# Editing a minibinder against a bacterial TfoX N-terminal domain-containing protein

Target sequence: MSRQFADHICDVLSPLGPVTARAMFGGFGIYLDGLMFGLIAWDTLFLKADDGNRAMFEDAGAARFKPWEDRPMTMPYWEVPADVLEDGAQLCAWGRAAFDAALRTRKPKSKRTGKGRR

Starting binder: MFFSEIEKELERKLEQERMGKKLDRQMKIFRKSPKYKGKISDEELAEEVLDYYARKGLEDEDFED

The predicted pose of the binder on its target:
């Protein structure tokens, strides 16, 4: 069931490159070039956002991915609106923005620890 | 009709609760590791857990120690 939806999403997003879905915790992580930029849970697609692309989700009134009802915790994945999901060109535009957000927030490998050294 | 719609909504809520419990369980295990102790927020740790399990190809039943 969910695998068919995941395969469909990867197919629609294929103009970005070889997008794949990897099973996790009963859902899927959505990857390009080894980098997770989206996820699927409860038959719903969520895409990663940071300051650079958050406004498009906020303007649409999108909910954040939140597996806990009782916790104020939020994760940087936002629900894709149905009208975007149904429009492949829009979904690709939003997917590209999400991939860019994942690149901006990607942690570098260990040797560069940021603040500690400078 | 209502029977079917109510069942779908209940199933979705149960799936959400199960995912949350599994994430909480794994986050507690990860926090015991010296690598994650002390400095990582719950939000950051949850993302690390999701990424770790997806990269290793682990499924729900692989949450054991």

All structures and changes in binding described here come from computation, not from measurement.

## M19→E/A46→L

In the starting binder, M19 on helix 1 rests against target F25, A41, F65 and P67, while A46 on helix 2 touches target M75. Editing both is predicted to be neutral, so the starting design stays.

The binder shifts: E19 hydrogen-bonds to the backbone of target G26, and L46 reaches target P67, W68, M73 and M75. Binder Q16 and L23 lose their hold on target P67, so gains and losses may cancel.

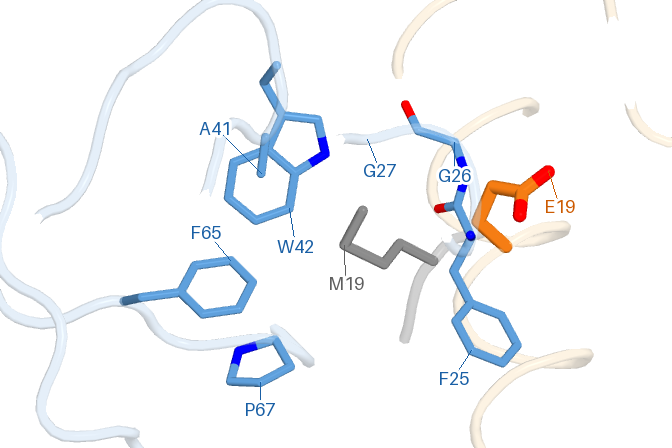
M19→E near target F25, G26, F65 and P67, with the old side chain gray, the new one orange and target residues blue. Only one of the repeated predictions is pictured each time, with dashes for its possible hydrogen bonds; a bond that most other predictions lack is treated as absent in the text.

## E15→D/E43→D/A46→Q

Binder E15 grazes target W42, E43 grazes target M73 and T74, and A46 sits on target M75. By the model, this variant is less likely to bind, and it is dropped.

It has no reliable placement on the target, so its contacts cannot be read. A polar glutamine may suit the methionine surface poorly, or the aspartates may weaken the helices.

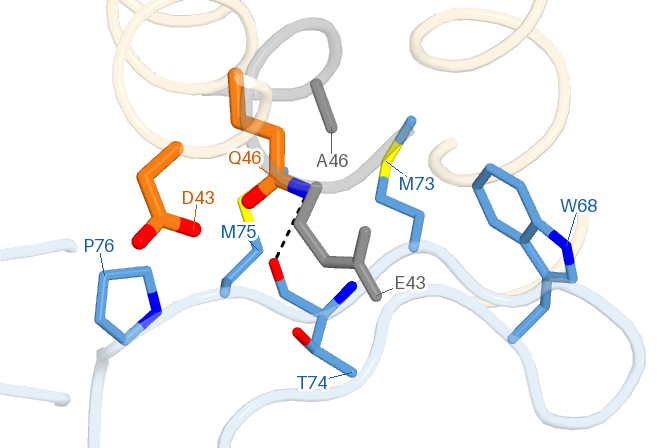
A46→Q and E43→D beside target M73, T74 and M75.

## E43→V/Y53→F

Both edits fall on helix 2, where E43 only brushes target M73 and T74, and Y53 lies against target F25. The pair is predicted to be beneficial and gives the best design so far.

V43 settles against target M73, F53 keeps the ring contact, and binder E44 gains a salt bridge to target K107. Less polar side chains plausibly suit these hydrophobic partners, though neither edit is tested alone.

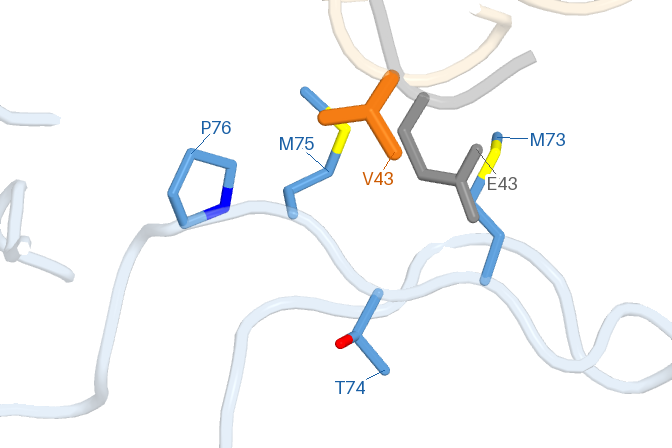
E43→V next to target M73, T74, M75 and P76.

## L23→A/K35→L

Binder L23 nestles among target F25, P67 and W68, whereas K35, in a binder loop, has no lasting partner. The model finds this variant far less likely to bind, and neither edit is kept.

No dependable bound structure emerges. Losing leucine's bulk between the target's aromatic rings is the likelier cause, although the loop edit may contribute.

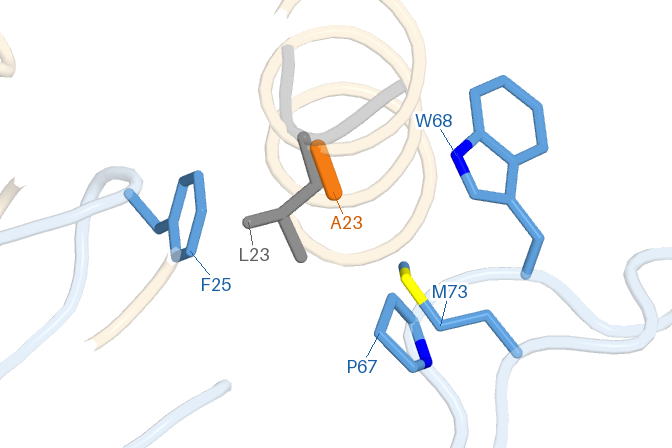
L23→A among target F25, P67 and W68.

## L23→F/R55→H

Here L23 grows into a ring beside target F25, P67 and W68. Binder R55 hydrogen-bonds to the backbone of target G34 and lies near the like charges of target R22 and K109. The predicted effect is deleterious, and the variant is set aside.

F23 keeps leucine's partners and H55 hydrogen-bonds to target R22, but binder M19, Q26 and E44 lose packing against target A41, F25 and K107, respectively. The larger ring may displace its neighbors, even though binder L50 gains target L39 and Y77.

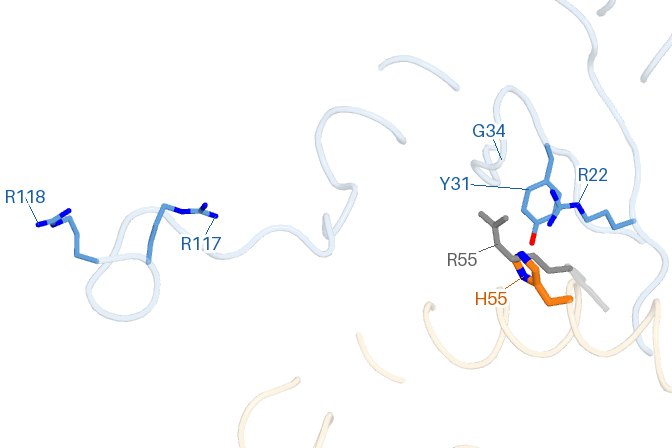
R55→H near target R22, Y31 and G34.

## E48→L/F53→E

Binder E48 has no regular partner, and F53 leans on target F25. These edits come out neutral in the prediction and are not carried forward.

L48 just reaches target K109, while E53 lies against target M24 and F25. Position 53 apparently can do without a ring, perhaps because glutamate's methylene groups supply some packing.

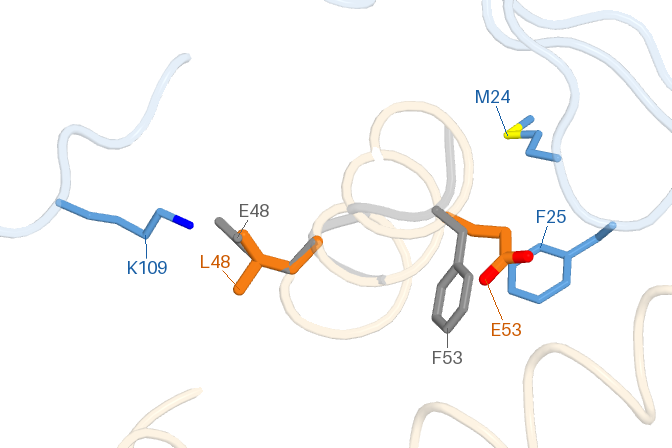
F53→E and E48→L with target M24, F25 and K109.

## Q16→R/L50→M/F63→Y

Binder Q16 touches target W42 and P67 and hydrogen-bonds to the K66 backbone. Binder L50 covers target M24 and F25, and the loop residue F63 makes no consistent contact. By the model, the variant is more likely to bind, and it becomes the best design so far.

R16 keeps the packing and trades the hydrogen bond for a salt bridge to target E69. M50 extends to target L39, binder V43 adds target M75, and Y63 remains unengaged. Either the charge pair or methionine's flexible reach could explain the gain.

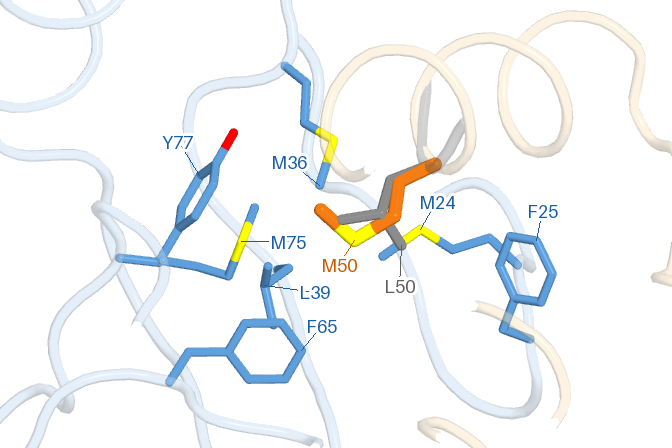
L50→M among target M24, F25, M36 and L39.

## E11→R/E59→D

Binder E11 has no settled contact, and E59, in a loop, skims target A23. Predicted binding is essentially unchanged, so the best design so far stands.

D59 hydrogen-bonds to the backbone of target M24, F25 and G26, while binder M50 slips off F25. The cost of stripping water from a carboxylate may offset the new bonds.

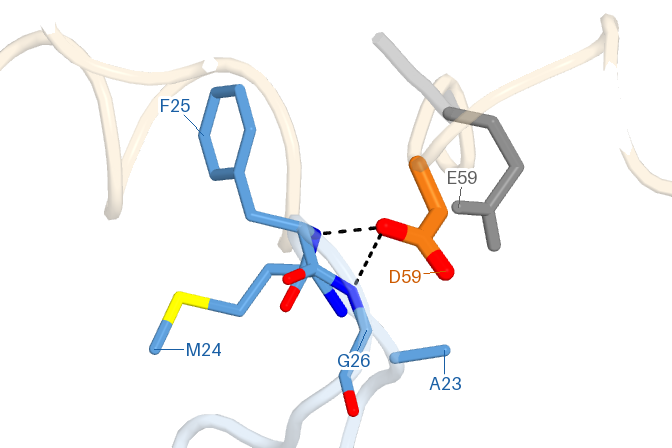
E59→D beside target A23, M24, F25 and G26.

## K22→R/D24→E

On helix 1, K22 lies against target F25, and D24 forms a hydrogen bond to target W68 and a salt bridge to target R71. These charge-preserving edits are predicted to be beneficial, and both are kept.

Binder R22 still meets target F25, and E24 retains the salt bridge, while binder M19 and L23 lose target P67. The contacts do not explain the gain, though glutamate generally favors a helix more than aspartate does.

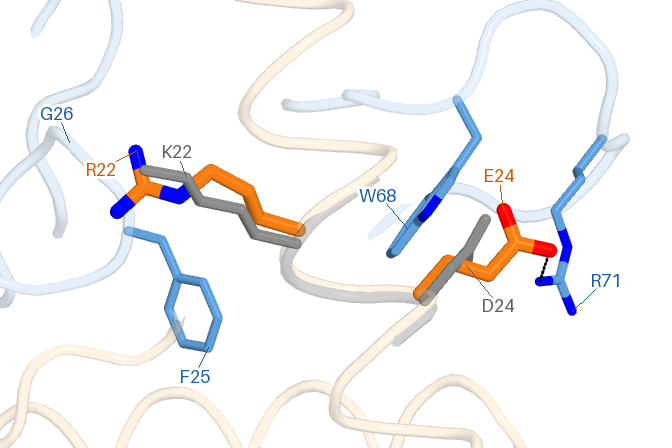
D24→E and K22→R with target F25, W68 and R71.

## R55→I/E59→D

Binder R55 touches target Y31 and G34, bonding to the latter's backbone, but sits near the positive target R22. Binder E59 now has no stable partner. The model rates this variant more likely to bind, making it the best design so far.

I55 fits against target R22 and Y31, binder E47 gains target P76, and D59 makes no lasting contact. Since E59→D was earlier part of a neutral variant, isoleucine is the likelier contributor. It may relieve repulsion while adding compact packing; removing the charge was not enough in L23→F/R55→H.

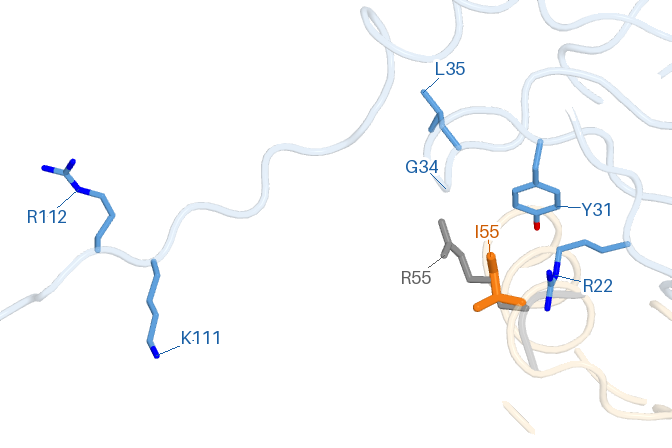
R55→I beside target R22, Y31 and G34.

## R16→L/R22→Q

Binder R16 now lies along target W42 and P67 and hydrogen-bonds to the K66 backbone, while binder R22 touches target F25. Replacing both arginines is predicted to be strongly deleterious, so they stay.

L16 makes only glancing contacts, whereas Q22 still meets target F25. Binder M50 and D60 lose that ring, although binder R12 gains a salt bridge to target E79. The lost grip at position 16 may matter, as may the lost charge at 22.

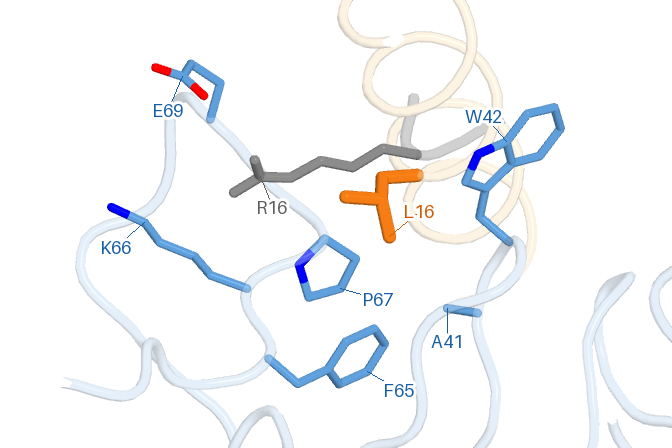
R16→L near target W42, K66, P67 and E69.

## R25→E/D62→P

Neither R25 on helix 1 nor D62 in the binder's tail holds a contact with the target. With these edits the binder is less likely to bind, by the model, and they are discarded.

The new residues also stay clear of the target, and binder M50 loses target F25. That loss also occurs in a neutral variant, so the contacts leave this result unexplained.

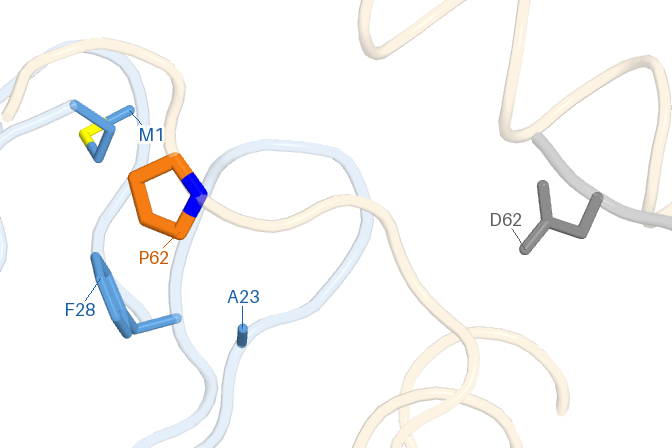
D62→P, with the old binder laid onto the new pose, and target M1, A23 and F28.

## I40→V/D42→N

I40 sits in a binder loop without a firm partner, while D42 touches target M73 and forms a salt bridge with target R71. The prediction is neutral, and the edits are not adopted.

V40 brushes target K107, and N42 keeps the methionine contact but loses the bridge. That bridge seems dispensable, perhaps because binder E24 also pairs with target R71.

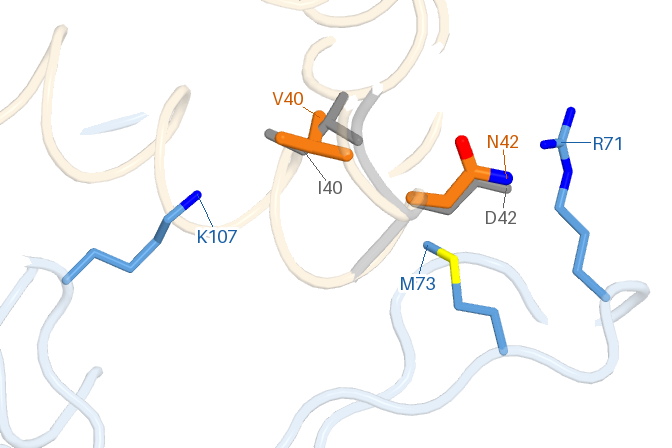
D42→N and I40→V with target R71, M73 and K107.

## R12→I/R22→L

Binder R12 rests on target W42, and binder R22 on target F25. Making both aliphatic leaves the variant far less likely to bind in the model, and it is rejected.

I12 and L22 keep the same partners, and only binder M50's contact with target F25 disappears, which hardly explains so large a drop. Like R16→L/R22→Q, this variant removes the positive charge at binder position 22, suggesting a role beyond packing.

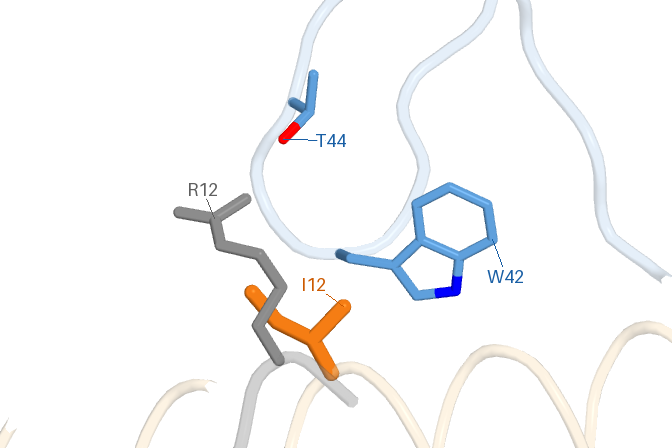
R12→I next to target W42 and T44.

## R12→M/E15→L

Binder R12 lies on target W42, and E15 lightly touches target M1 and W42. This pair is predicted to be neutral, leaving the best design so far in place.

M12 and L15 both sit against the tryptophan, so extra hydrophobic contact there seems to add little. Tolerance for losing R12 points toward position 22 in the previous variant, although methionine and isoleucine need not behave alike.

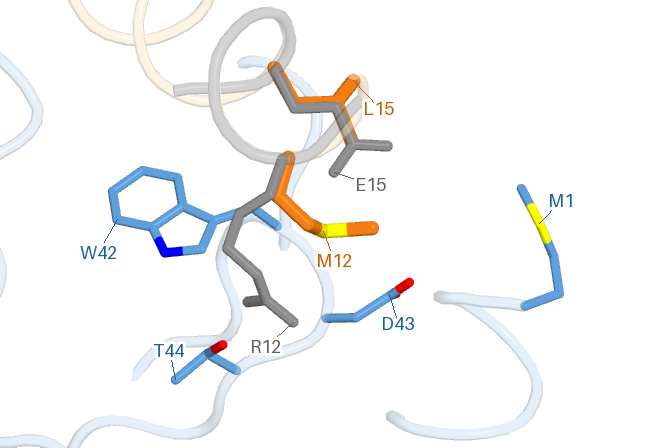
R12→M and E15→L near target M1 and W42.

## E24→L/E47→I

Binder E24 pairs with target R71. Binder E47 pairs with target K48, touches P76 and hydrogen-bonds to Y77. By the model, the variant is about as likely to bind as the best design so far, which keeps its glutamates.

L24 lies against target W68 and R71, and I47 against target P76 and Y77. Nonpolar packing may compensate for the lost salt bridges.

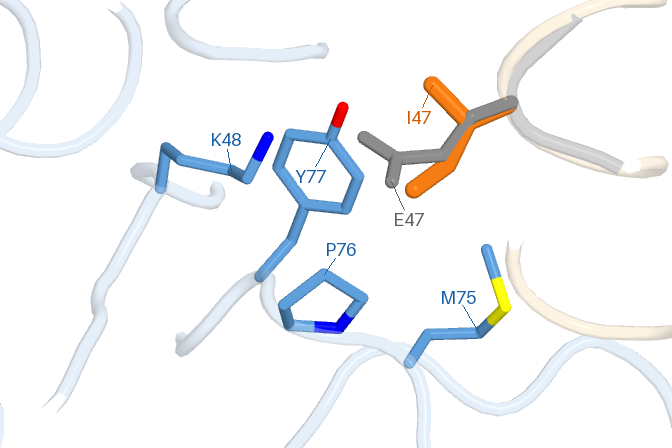
E47→I beside target K48, P76 and Y77.

## Q26→R/I55→Y

Binder Q26 borders target F25, and I55 contacts target R22 and Y31. The edits are predicted to be deleterious and are left out.

R26 keeps its partner. Y55 hydrogen-bonds through its backbone to target R22 but loses isoleucine's packing. A ring may fit poorly here, consistent with the histidine variant, though both came with another edit.

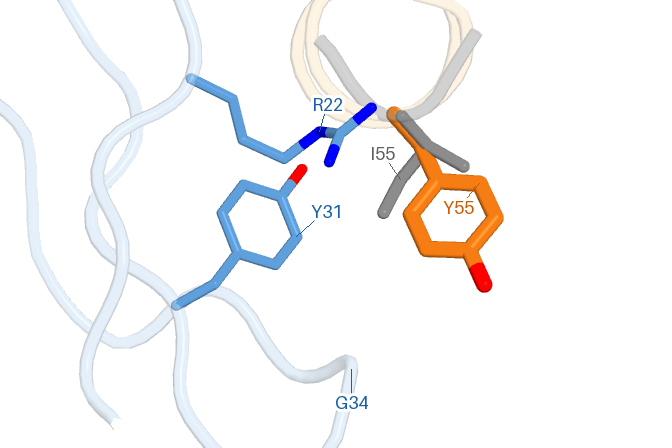
I55→Y near target R22, Y31 and G34.

## The resulting design and what the target wants

The best design overall carries Q16→R/K22→R/D24→E/E43→V/L50→M/Y53→F/R55→I/E59→D/F63→Y. By the model, it is far more likely to bind than the starting binder, and its interface is predicted with confidence.

Final sequence: MFFSEIEKELERKLERERMGKRLERQMKIFRKSPKYKGKISDVELAEEVMDYFAIKGLDDEDYED

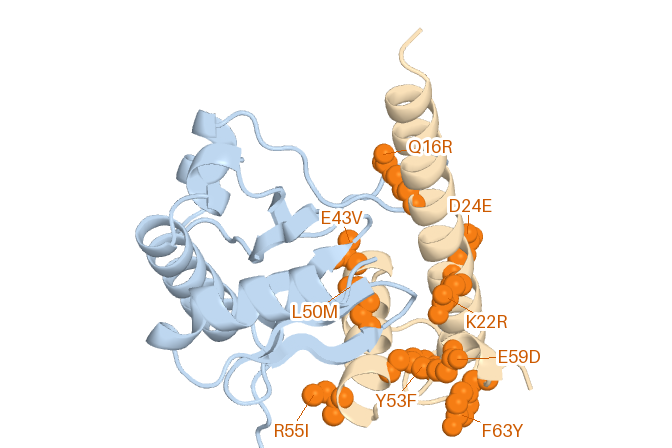
The final complex, with the target pale blue, the binder pale orange and side chains that differ from the start as orange spheres.

The predictions favor two helices that surround target F25, using binder M19, R22, L23, Q26, V49, M50 and F53, helped by D60 in the tail. On helix 1, they favor leucine at 23 between target F25 and W68, a positive residue at 22, and a long polar side chain at 16, such as arginine, that reaches target W42 and the K66 backbone.

On helix 2, they favor moderately sized hydrophobic residues: valine at 43 against target M73 and M75, methionine at 50 reaching target M24, M36 and L39, and isoleucine at 55 against target R22 and Y31. Binder position 53 and the individual salt bridges from 24, 42 and 47 appear more forgiving.

The predictions argue against alanine or a ring at binder position 23, an uncharged residue at 22, leucine at 16, and a positive charge or a ring at 55. Because every variant combines edits, each of these preferences remains an inference.